# Tuning a minibinder against a GNAT family acetyltransferase

The starting design is a 90-residue minibinder that rests its third and fourth helices against a GNAT family N-acetyltransferase from Methylobacteriaceae.

Target sequence: MDLDILDRPAALKVWHALPARFSPEHPARFASLREAIAAAGAFLADPALQPWITTAEGDLLPPVWIRTYLN

Starting binder: SNKEKEFLKIYLEMLEVVKDHPKLVKVVKKFGKKFAKLLKDRSKEKAERGEDIMDEYHEELKKYAKEAPEKVGEAKRLGFDLFAVILYAQ

Predicted complex (target, then binder):
């Protein structure tokens, strides 16, 4: 991860694996990718929740990437 | 490759989950083909195309959520796993 990207804006969407939940919950925009990653960590403990991050560059960071980064 | 092996493993799990529901089998096969194309995509648009495919996949699954809620839930979960493999597995 380029360190400059960590200081750029990012968006967090938390999806559900539940059949009736087809819209994301807890959508949020963050001033920095660092903040988005930290916020996403709160959702990783629940396997029904799928936190996904969109970087300022338009890249998608899936839950497995976020978990690896935080560990 | 490890990426292709992981893709196939998850795809076969998706088919197993829906095997007794012919309409969901058709959905999983349709989107399996789209995700297989995406796996080989090397363009800068790969992530955006993947997000569009996931949106379409979820819209099709939604049609069966009342009649097969457990199958739809599992197919959604495996779809996220498959997309993550497409983007980041080596």
């Amino acid at each position: 991860m380029d360190l400059d990207i960590l200081d750029r804006p990012a968006a967090l969407k938390v999806w559900h694996a539940l059949p009736a939940r087809f819209s994301p919950e807890h959508p949020a925009r963050f001033a920095s990718l660092r903040e988005a990653i930290a916020a996403a960590g709160a959702f990783l403990a629940d396997p029904a929740l799928q936190p996904w991050i969109t970087t300022a560059e338009g890249d998608l960071l899936p839950p497995v990437w976020i978990r690896t980064y935080l560990n | 490759s490890n990426k292709e092996k992981e893709f196939l493993k998850i795809y076969l799990e998706m088919l197993e989950v829906v095997k007794d529901h012919p309409k969901l089998v058709k959905v999983v096969k349709k989107f399996g083909k789209k995700f297989a194309k995406l796996l080989k995509d090397r363009s800068k648009e790969k992530a955006e195309r993947g997000e569009d495919i996931m949106d379409e996949y979820h819209e099709e699954l939604k049609k069966y959520a009342k009649e097969a809620p457990e199958k739809v839930g599992e197919a959604k979960r495996l779809g996220f796993d498959l997309f993550a493999v497409i983007l980041y597995a080596q």

On helix 4, the binder's Phe80, Phe83 and Leu87 cover a strand surface formed by the target's Trp15, Trp52 and Leu60, while binder Lys76 hydrogen-bonds to the target's backbone. Helix 3 leans on target Phe22, and its Glu51 forms a salt bridge with target Lys13. All structures and binding changes here come from computational prediction, not measurement.

Each round edits the incumbent, the best design so far.

## Round 1: Val72 and Lys76

Methionine in place of Val72, together with isoleucine in place of Lys76, is expected to reduce affinity. In the incumbent, Val72 rests on target Pro19, and Lys76 hydrogen-bonds to the backbone of target His16, Leu18 and Arg21. Isoleucine's side chain cannot make those bonds, but the variant has no reliable bound structure, and the edits cannot be judged separately.

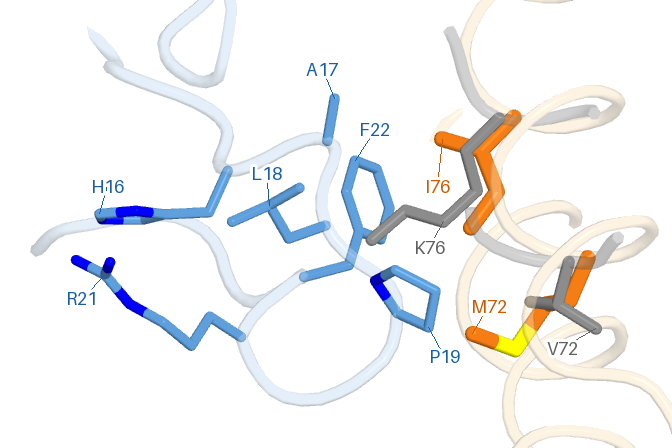
Isoleucine in place of Lys76 and methionine in place of Val72, with old side chains gray, new ones orange, and target residues including His16, Pro19 and Phe22 blue. Throughout, dashed lines are the polar contacts of just the one model drawn; a bond that most other predictions lack is treated as absent in the text.

## Round 2: Ala47 and Lys76

With leucine in place of Ala47 and tyrosine in place of Lys76, predicted affinity falls. Ala47, on helix 3, originally sits against target Leu60. Crowding there or losing lysine's hydrogen bonds could be responsible, though the model cannot place this variant with confidence.

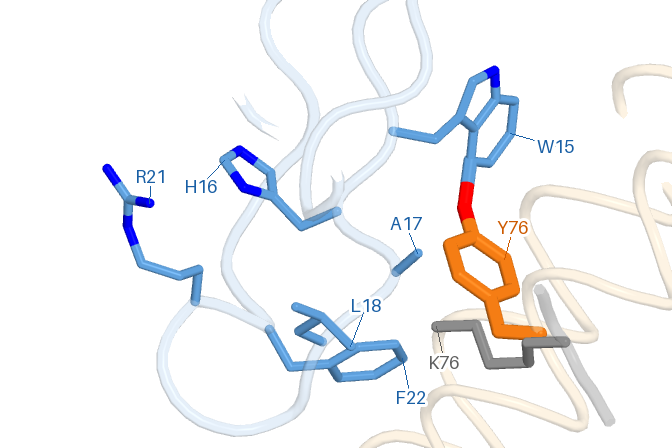
Tyrosine in place of Lys76, near target His16, Leu18, Arg21 and Phe22.

## Round 3: His58 and Gly73

Putting methionine in place of His58 and leucine in place of Gly73 is expected to lower affinity. His58 lies against target Phe22, while Gly73 only grazes target Ala17 and Pro19. Leucine may be too bulky beside that loop, but the new contacts are uncertain and either edit could be at fault.

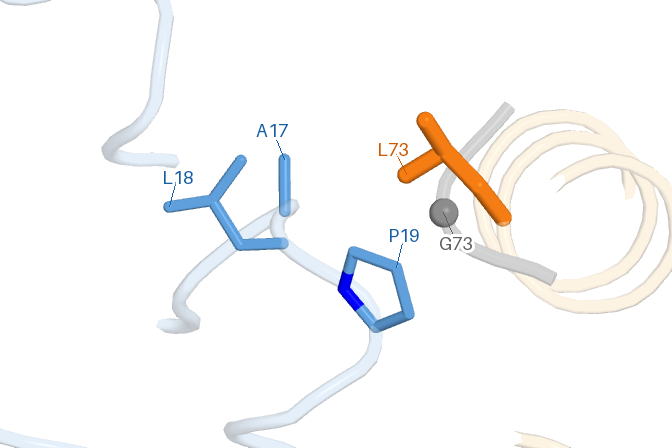
Leucine in place of Gly73, beside target Ala17, Leu18 and Pro19.

## Round 4: Lys76

Alanine in place of Lys76 is expected to reduce affinity. No dependable complex emerges, but this edit isolates the lysine. Its value probably lies in a long side chain that runs along target Phe22 and delivers an amino group to the target's backbone.

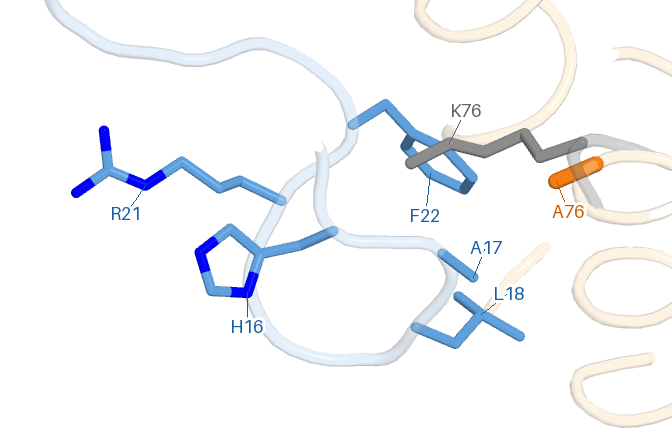
Alanine in place of Lys76, with target His16, Leu18, Arg21 and Phe22.

## Round 5: Ala47

Tryptophan in place of Ala47 lowers predicted affinity, leaving the starting design as the incumbent. The space beside target Leu60 may suit a methyl group better than a bulky indole, although there is no trustworthy bound structure to confirm this.

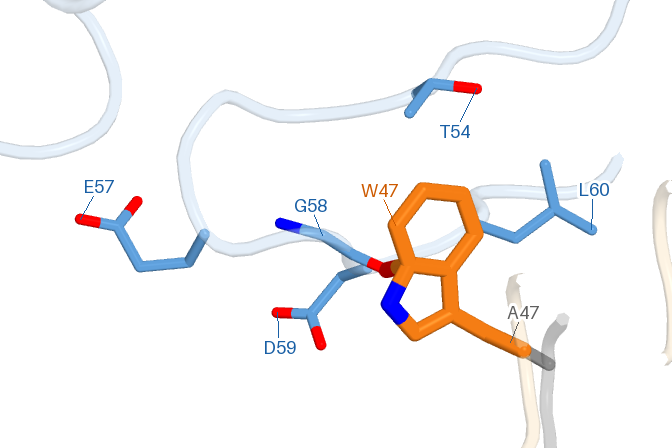
Tryptophan in place of Ala47, near target Thr54, Gly58 and Leu60.

## Round 6: Leu87

Phenylalanine in place of Leu87 is expected to enhance affinity, and this variant becomes the incumbent. Leucine touched target Trp52 and Leu60, whereas the ring keeps only Leu60. Elsewhere, binder Ala47 gains target Gly58, and binder Glu51 meets target Trp15 and hydrogen-bonds to target Thr54. The binder's Ala84 and Tyr88 lose some contacts, so the benefit may come from a shift in seating that favors helix 3.

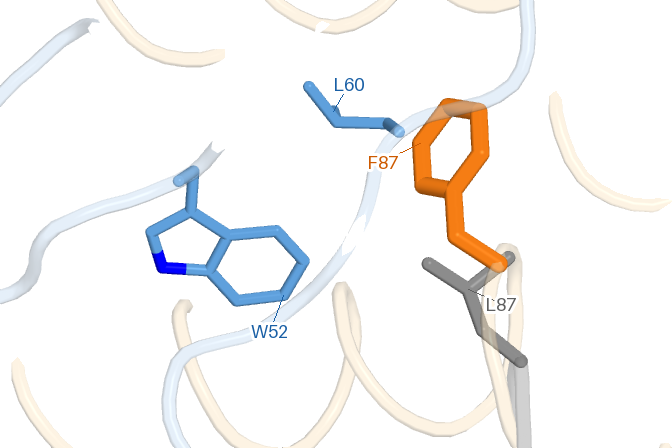
Phenylalanine in place of Leu87, with target Trp52 and Leu60.

## Round 7: Lys62 and Lys76

Combining isoleucine in place of Lys62 with phenylalanine in place of Lys76 is expected to reduce affinity sharply. Both lysines contact target Phe22 in the incumbent, and the variant's placement is unresolved. Losing Lys76's hydrogen bonds would fit round 4, but the other edit may contribute.

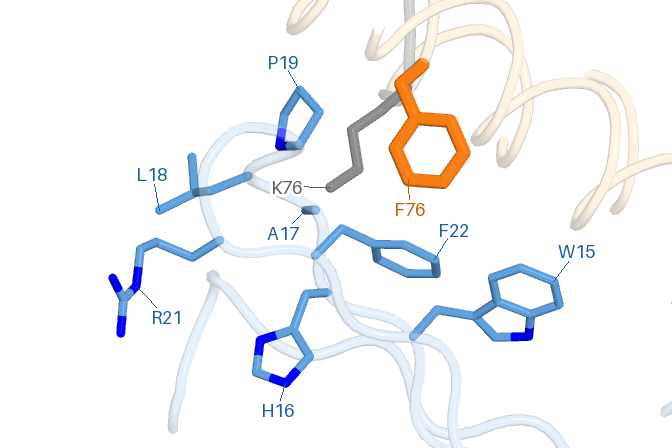
Phenylalanine in place of Lys76, among target His16, Leu18, Arg21 and Phe22.

## Round 8: Phe83

For valine in place of Phe83, a large loss of affinity is predicted. From helix 4, phenylalanine spans the target's Trp15, Trp52 and Leu60. Valine is probably too short to cover them and is also less comfortable in a helix, though the model finds no convincing way to dock it.

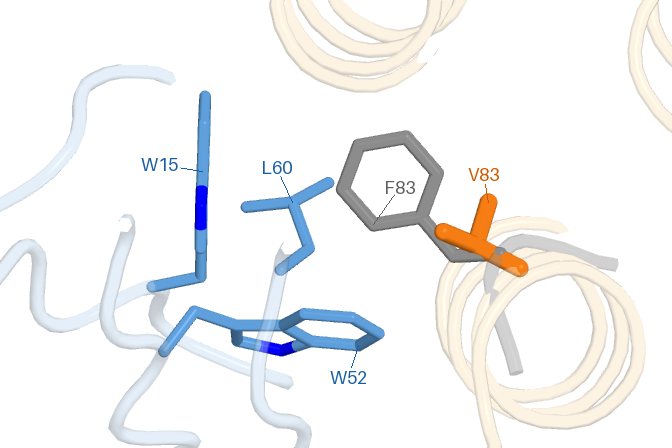
Valine in place of Phe83, with target Trp15, Trp52 and Leu60.

## Round 9: Glu51

Tryptophan in place of Glu51 is expected to weaken binding. It keeps contact with target Trp15 and Leu60 and adds Trp52, but gives up the hydrogen bond to target Thr54. Binder Pro69 also leaves target Pro19, suggesting that fitting the large ring disturbs distant packing.

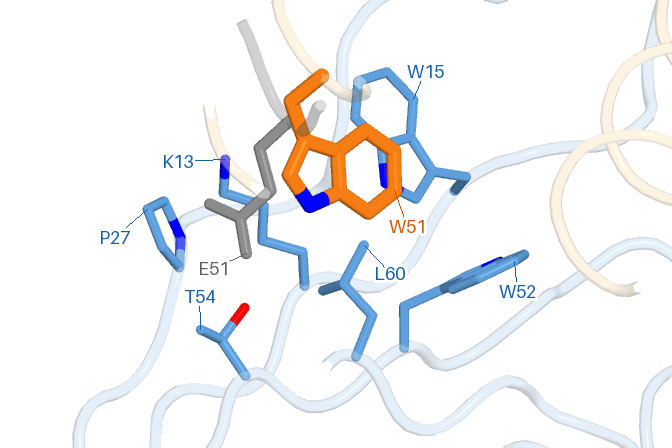
Tryptophan in place of Glu51, near target Trp15, Trp52, Thr54 and Leu60.

## Round 10: Ala84

Threonine in place of Ala84 is expected to enhance affinity greatly, and the edit is carried forward. Alanine just brushes target Trp52, while threonine also lightly touches target Pro62 and Val64. It may fill a little spare room beside helix 4, but such faint contacts do not explain so large a gain.

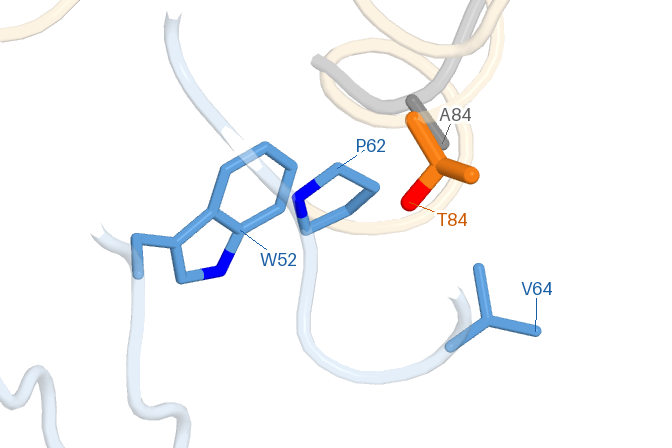
Threonine in place of Ala84, with target Trp52, Pro62 and Val64.

## Round 11: Phe83

With leucine in place of Phe83, predicted affinity rises, giving a new incumbent. Leucine still reaches the target's Trp15, Trp52 and Leu60, which the shorter valine may have been unable to do. Binder Glu51 loses its hydrogen bond to target Thr54, and binder Phe87 loses a contact it had regained with target Trp52. The contacts alone leave the improvement unexplained.

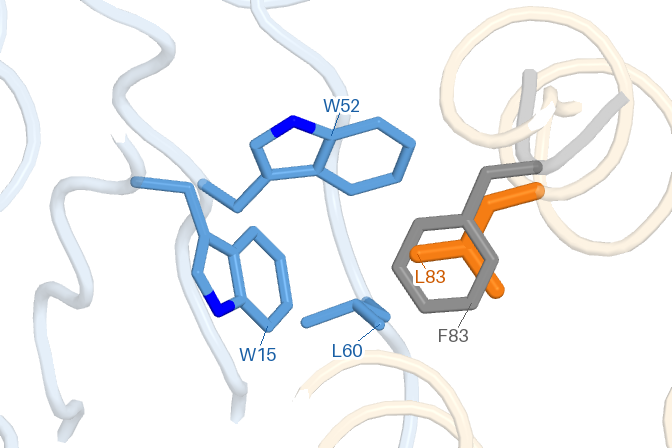
Leucine in place of Phe83, facing target Trp15, Trp52 and Leu60.

## Round 12: Met54

Tryptophan in place of the binder's Met54 brings a steep drop in expected affinity. Either side chain touches target Trp15, but the neighbors on helix 3 suffer. Glu51 loses that same tryptophan, and Asp55 loses both its hydrogen bond to it and its salt bridge with target Lys13. The rigid ring seems to disrupt an arrangement that flexible methionine allows.

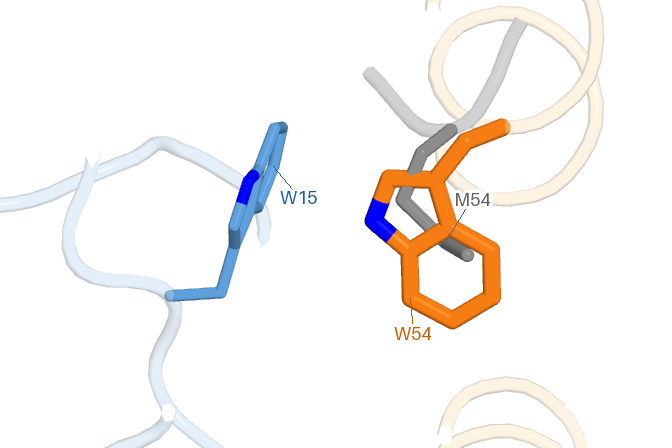
Tryptophan in place of Met54, beside target Trp15.

## Round 13: Glu51

Aspartate in place of Glu51 is expected to reduce affinity substantially. The shorter acid retains contact with target Lys13 and Trp15 and even forms a salt bridge with the lysine, while binder Val72 gains target Phe22. These contacts do not account for the loss, a reminder that an added salt bridge need not improve a design.

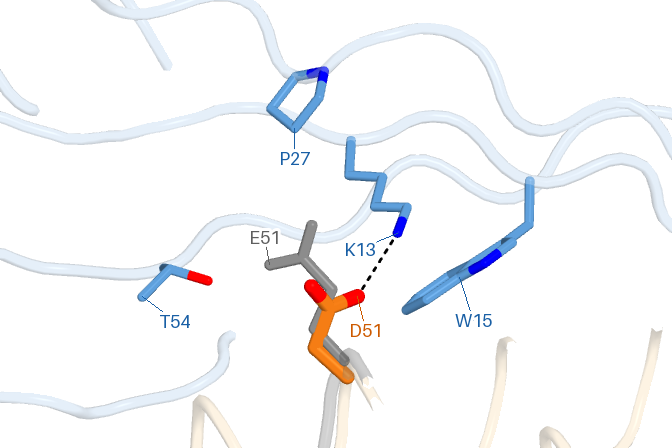
Aspartate in place of Glu51, near target Lys13, Trp15 and Thr54.

## Round 14: Asp55

Glutamate in place of Asp55 cuts predicted affinity markedly. The salt bridge with target Lys13 survives, but the hydrogen bond to target Trp15 becomes simple packing. Binder Leu83 and Glu51 also lose Trp15, with Glu51 turning to target Thr54 and Leu60. Aspartate's shorter reach appears to suit pairing with the lysine and the indole at once.

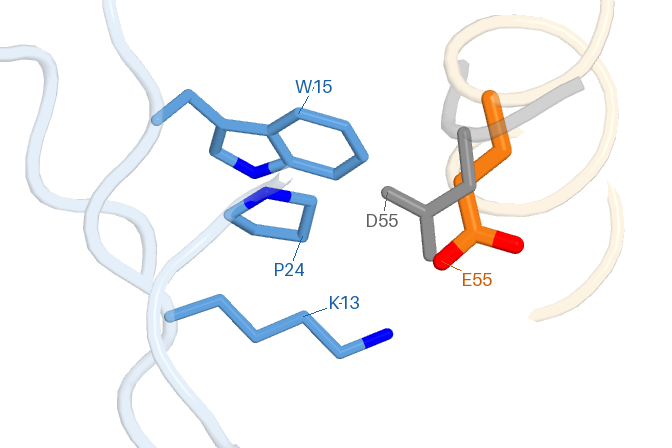
Glutamate in place of Asp55, with target Lys13, Trp15 and Pro24.

## Round 15: Phe87

Aspartate in place of Phe87 is expected to leave affinity far lower. It still touches target Leu60, but binder Leu83 loses target Trp15. A carboxylate against leucine gives up water without gaining a polar partner, a likely cost that phenylalanine avoids.

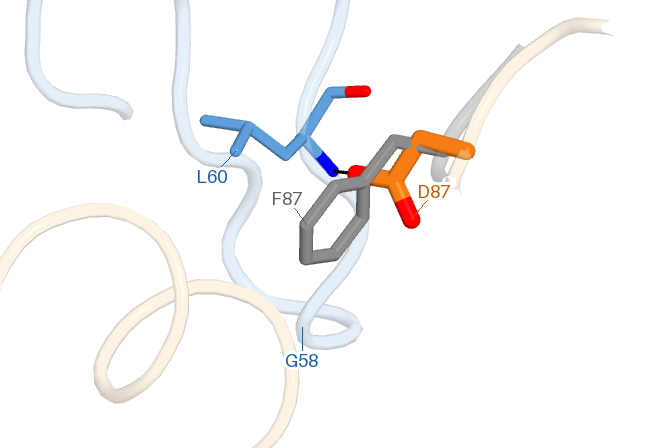
Aspartate in place of Phe87, beside target Gly58 and Leu60.

## Round 16: Glu51 and Leu83

Together, isoleucine in place of Glu51 and tyrosine in place of Leu83 are expected to enhance affinity, and both join the incumbent. Isoleucine keeps the target's Lys13 and Trp15 and adds Thr54 and Leu60, while tyrosine holds target Trp52 and Leu60 but releases Trp15. Binder Ala47 gains target Thr54, and binder Thr84 eases off target Pro62. Broader nonpolar packing from helix 3 may help, but neither edit can be credited alone.

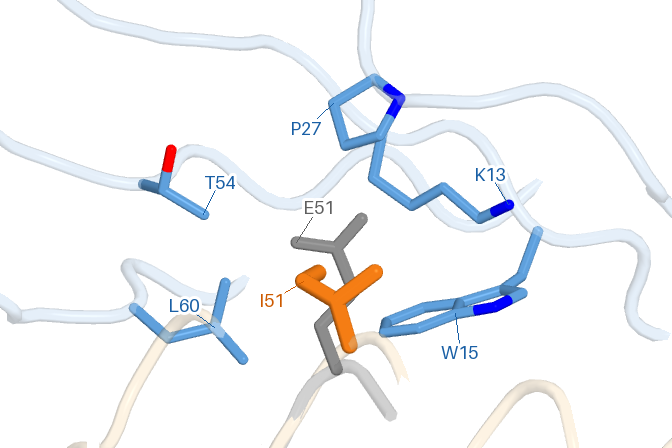
Isoleucine in place of Glu51, among target Lys13, Trp15, Thr54 and Leu60.

## Round 17: Asp55

Histidine in place of Asp55 is predicted to reduce affinity severely. It contacts target Glu25, abandoning the salt bridge with target Lys13 and the hydrogen bond to target Trp15. Binder Ile51 and Ala65 also lose target Thr54 and Phe22, respectively. As with glutamate, breaking aspartate's polar arrangement looks costly.

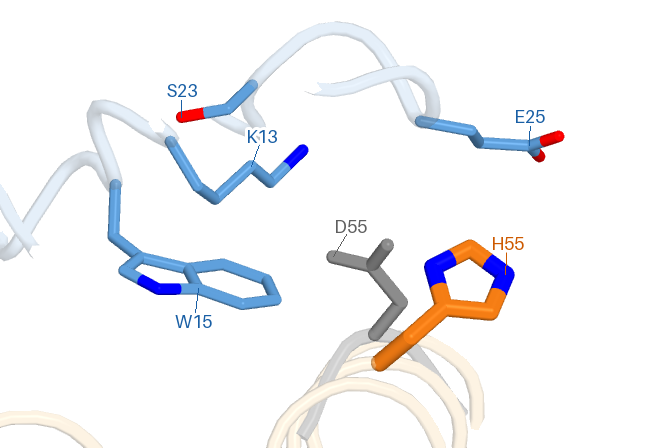
Histidine in place of Asp55, with target Lys13, Trp15 and Glu25.

## Round 18: Val72

Leucine in place of Val72 is expected to leave affinity about the same, so the incumbent keeps valine. Leucine retains target Pro19 and extends to target Phe22, but binder Ala65 loses that ring. The gain and loss may simply cancel.

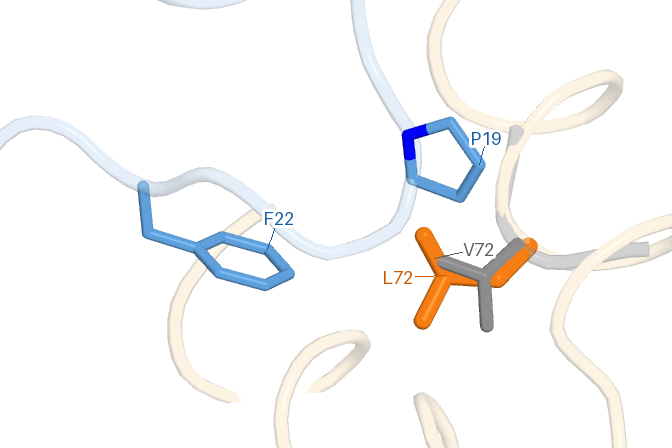
Leucine in place of Val72, beside target Pro19 and Phe22.

## The resulting design

The best design is the incumbent from round 16, whose predicted affinity is far higher than the start's and whose interface is modelled with confidence. It carries isoleucine in place of Glu51, tyrosine in place of Phe83, threonine in place of Ala84 and phenylalanine in place of Leu87.

Final binder: SNKEKEFLKIYLEMLEVVKDHPKLVKVVKKFGKKFAKLLKDRSKEKAERGIDIMDEYHEELKKYAKEAPEKVGEAKRLGFDLYTVIFYAQ

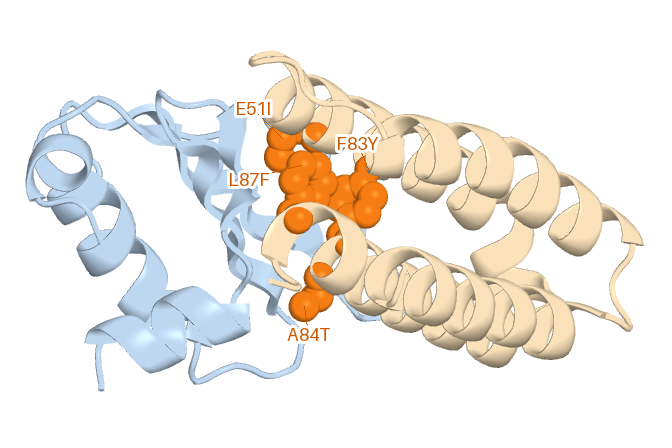
The whole final complex, with the target pale blue, the binder pale orange and side chains that differ from the start as orange spheres.

## What this target wants

The predictions favor hydrophobic cover over the target's Trp15, Trp52 and Leu60. The binder's helix 4 supplies it through Phe80, Tyr83 and Phe87, with threonine preferred over alanine at position 84 and Tyr88 reaching the target's Pro62, Val64 and Trp65. Binder position 83 accommodates leucine or an aromatic ring. On helix 3, the favored combination is a small Ala47, a flexible Met54 and a nonpolar Ile51, the last tested only alongside Tyr83.

The favored polar contacts are specific: binder Asp55 engages target Lys13 and Trp15, and binder Lys76 reaches the backbone of target His16, Leu18 and Arg21. Nearby, the binder's His58, Lys62 and Ala65 surround target Phe22, and either valine or leucine at binder position 72 covers target Pro19.

On the binder, the predictions argue against replacing Asp55 or Lys76, putting tryptophan at 47, 51 or 54, shortening 83 to valine, or placing aspartate at 51 or 87. They favor side chains sized to the hydrophobic surface, with the polar anchors left intact.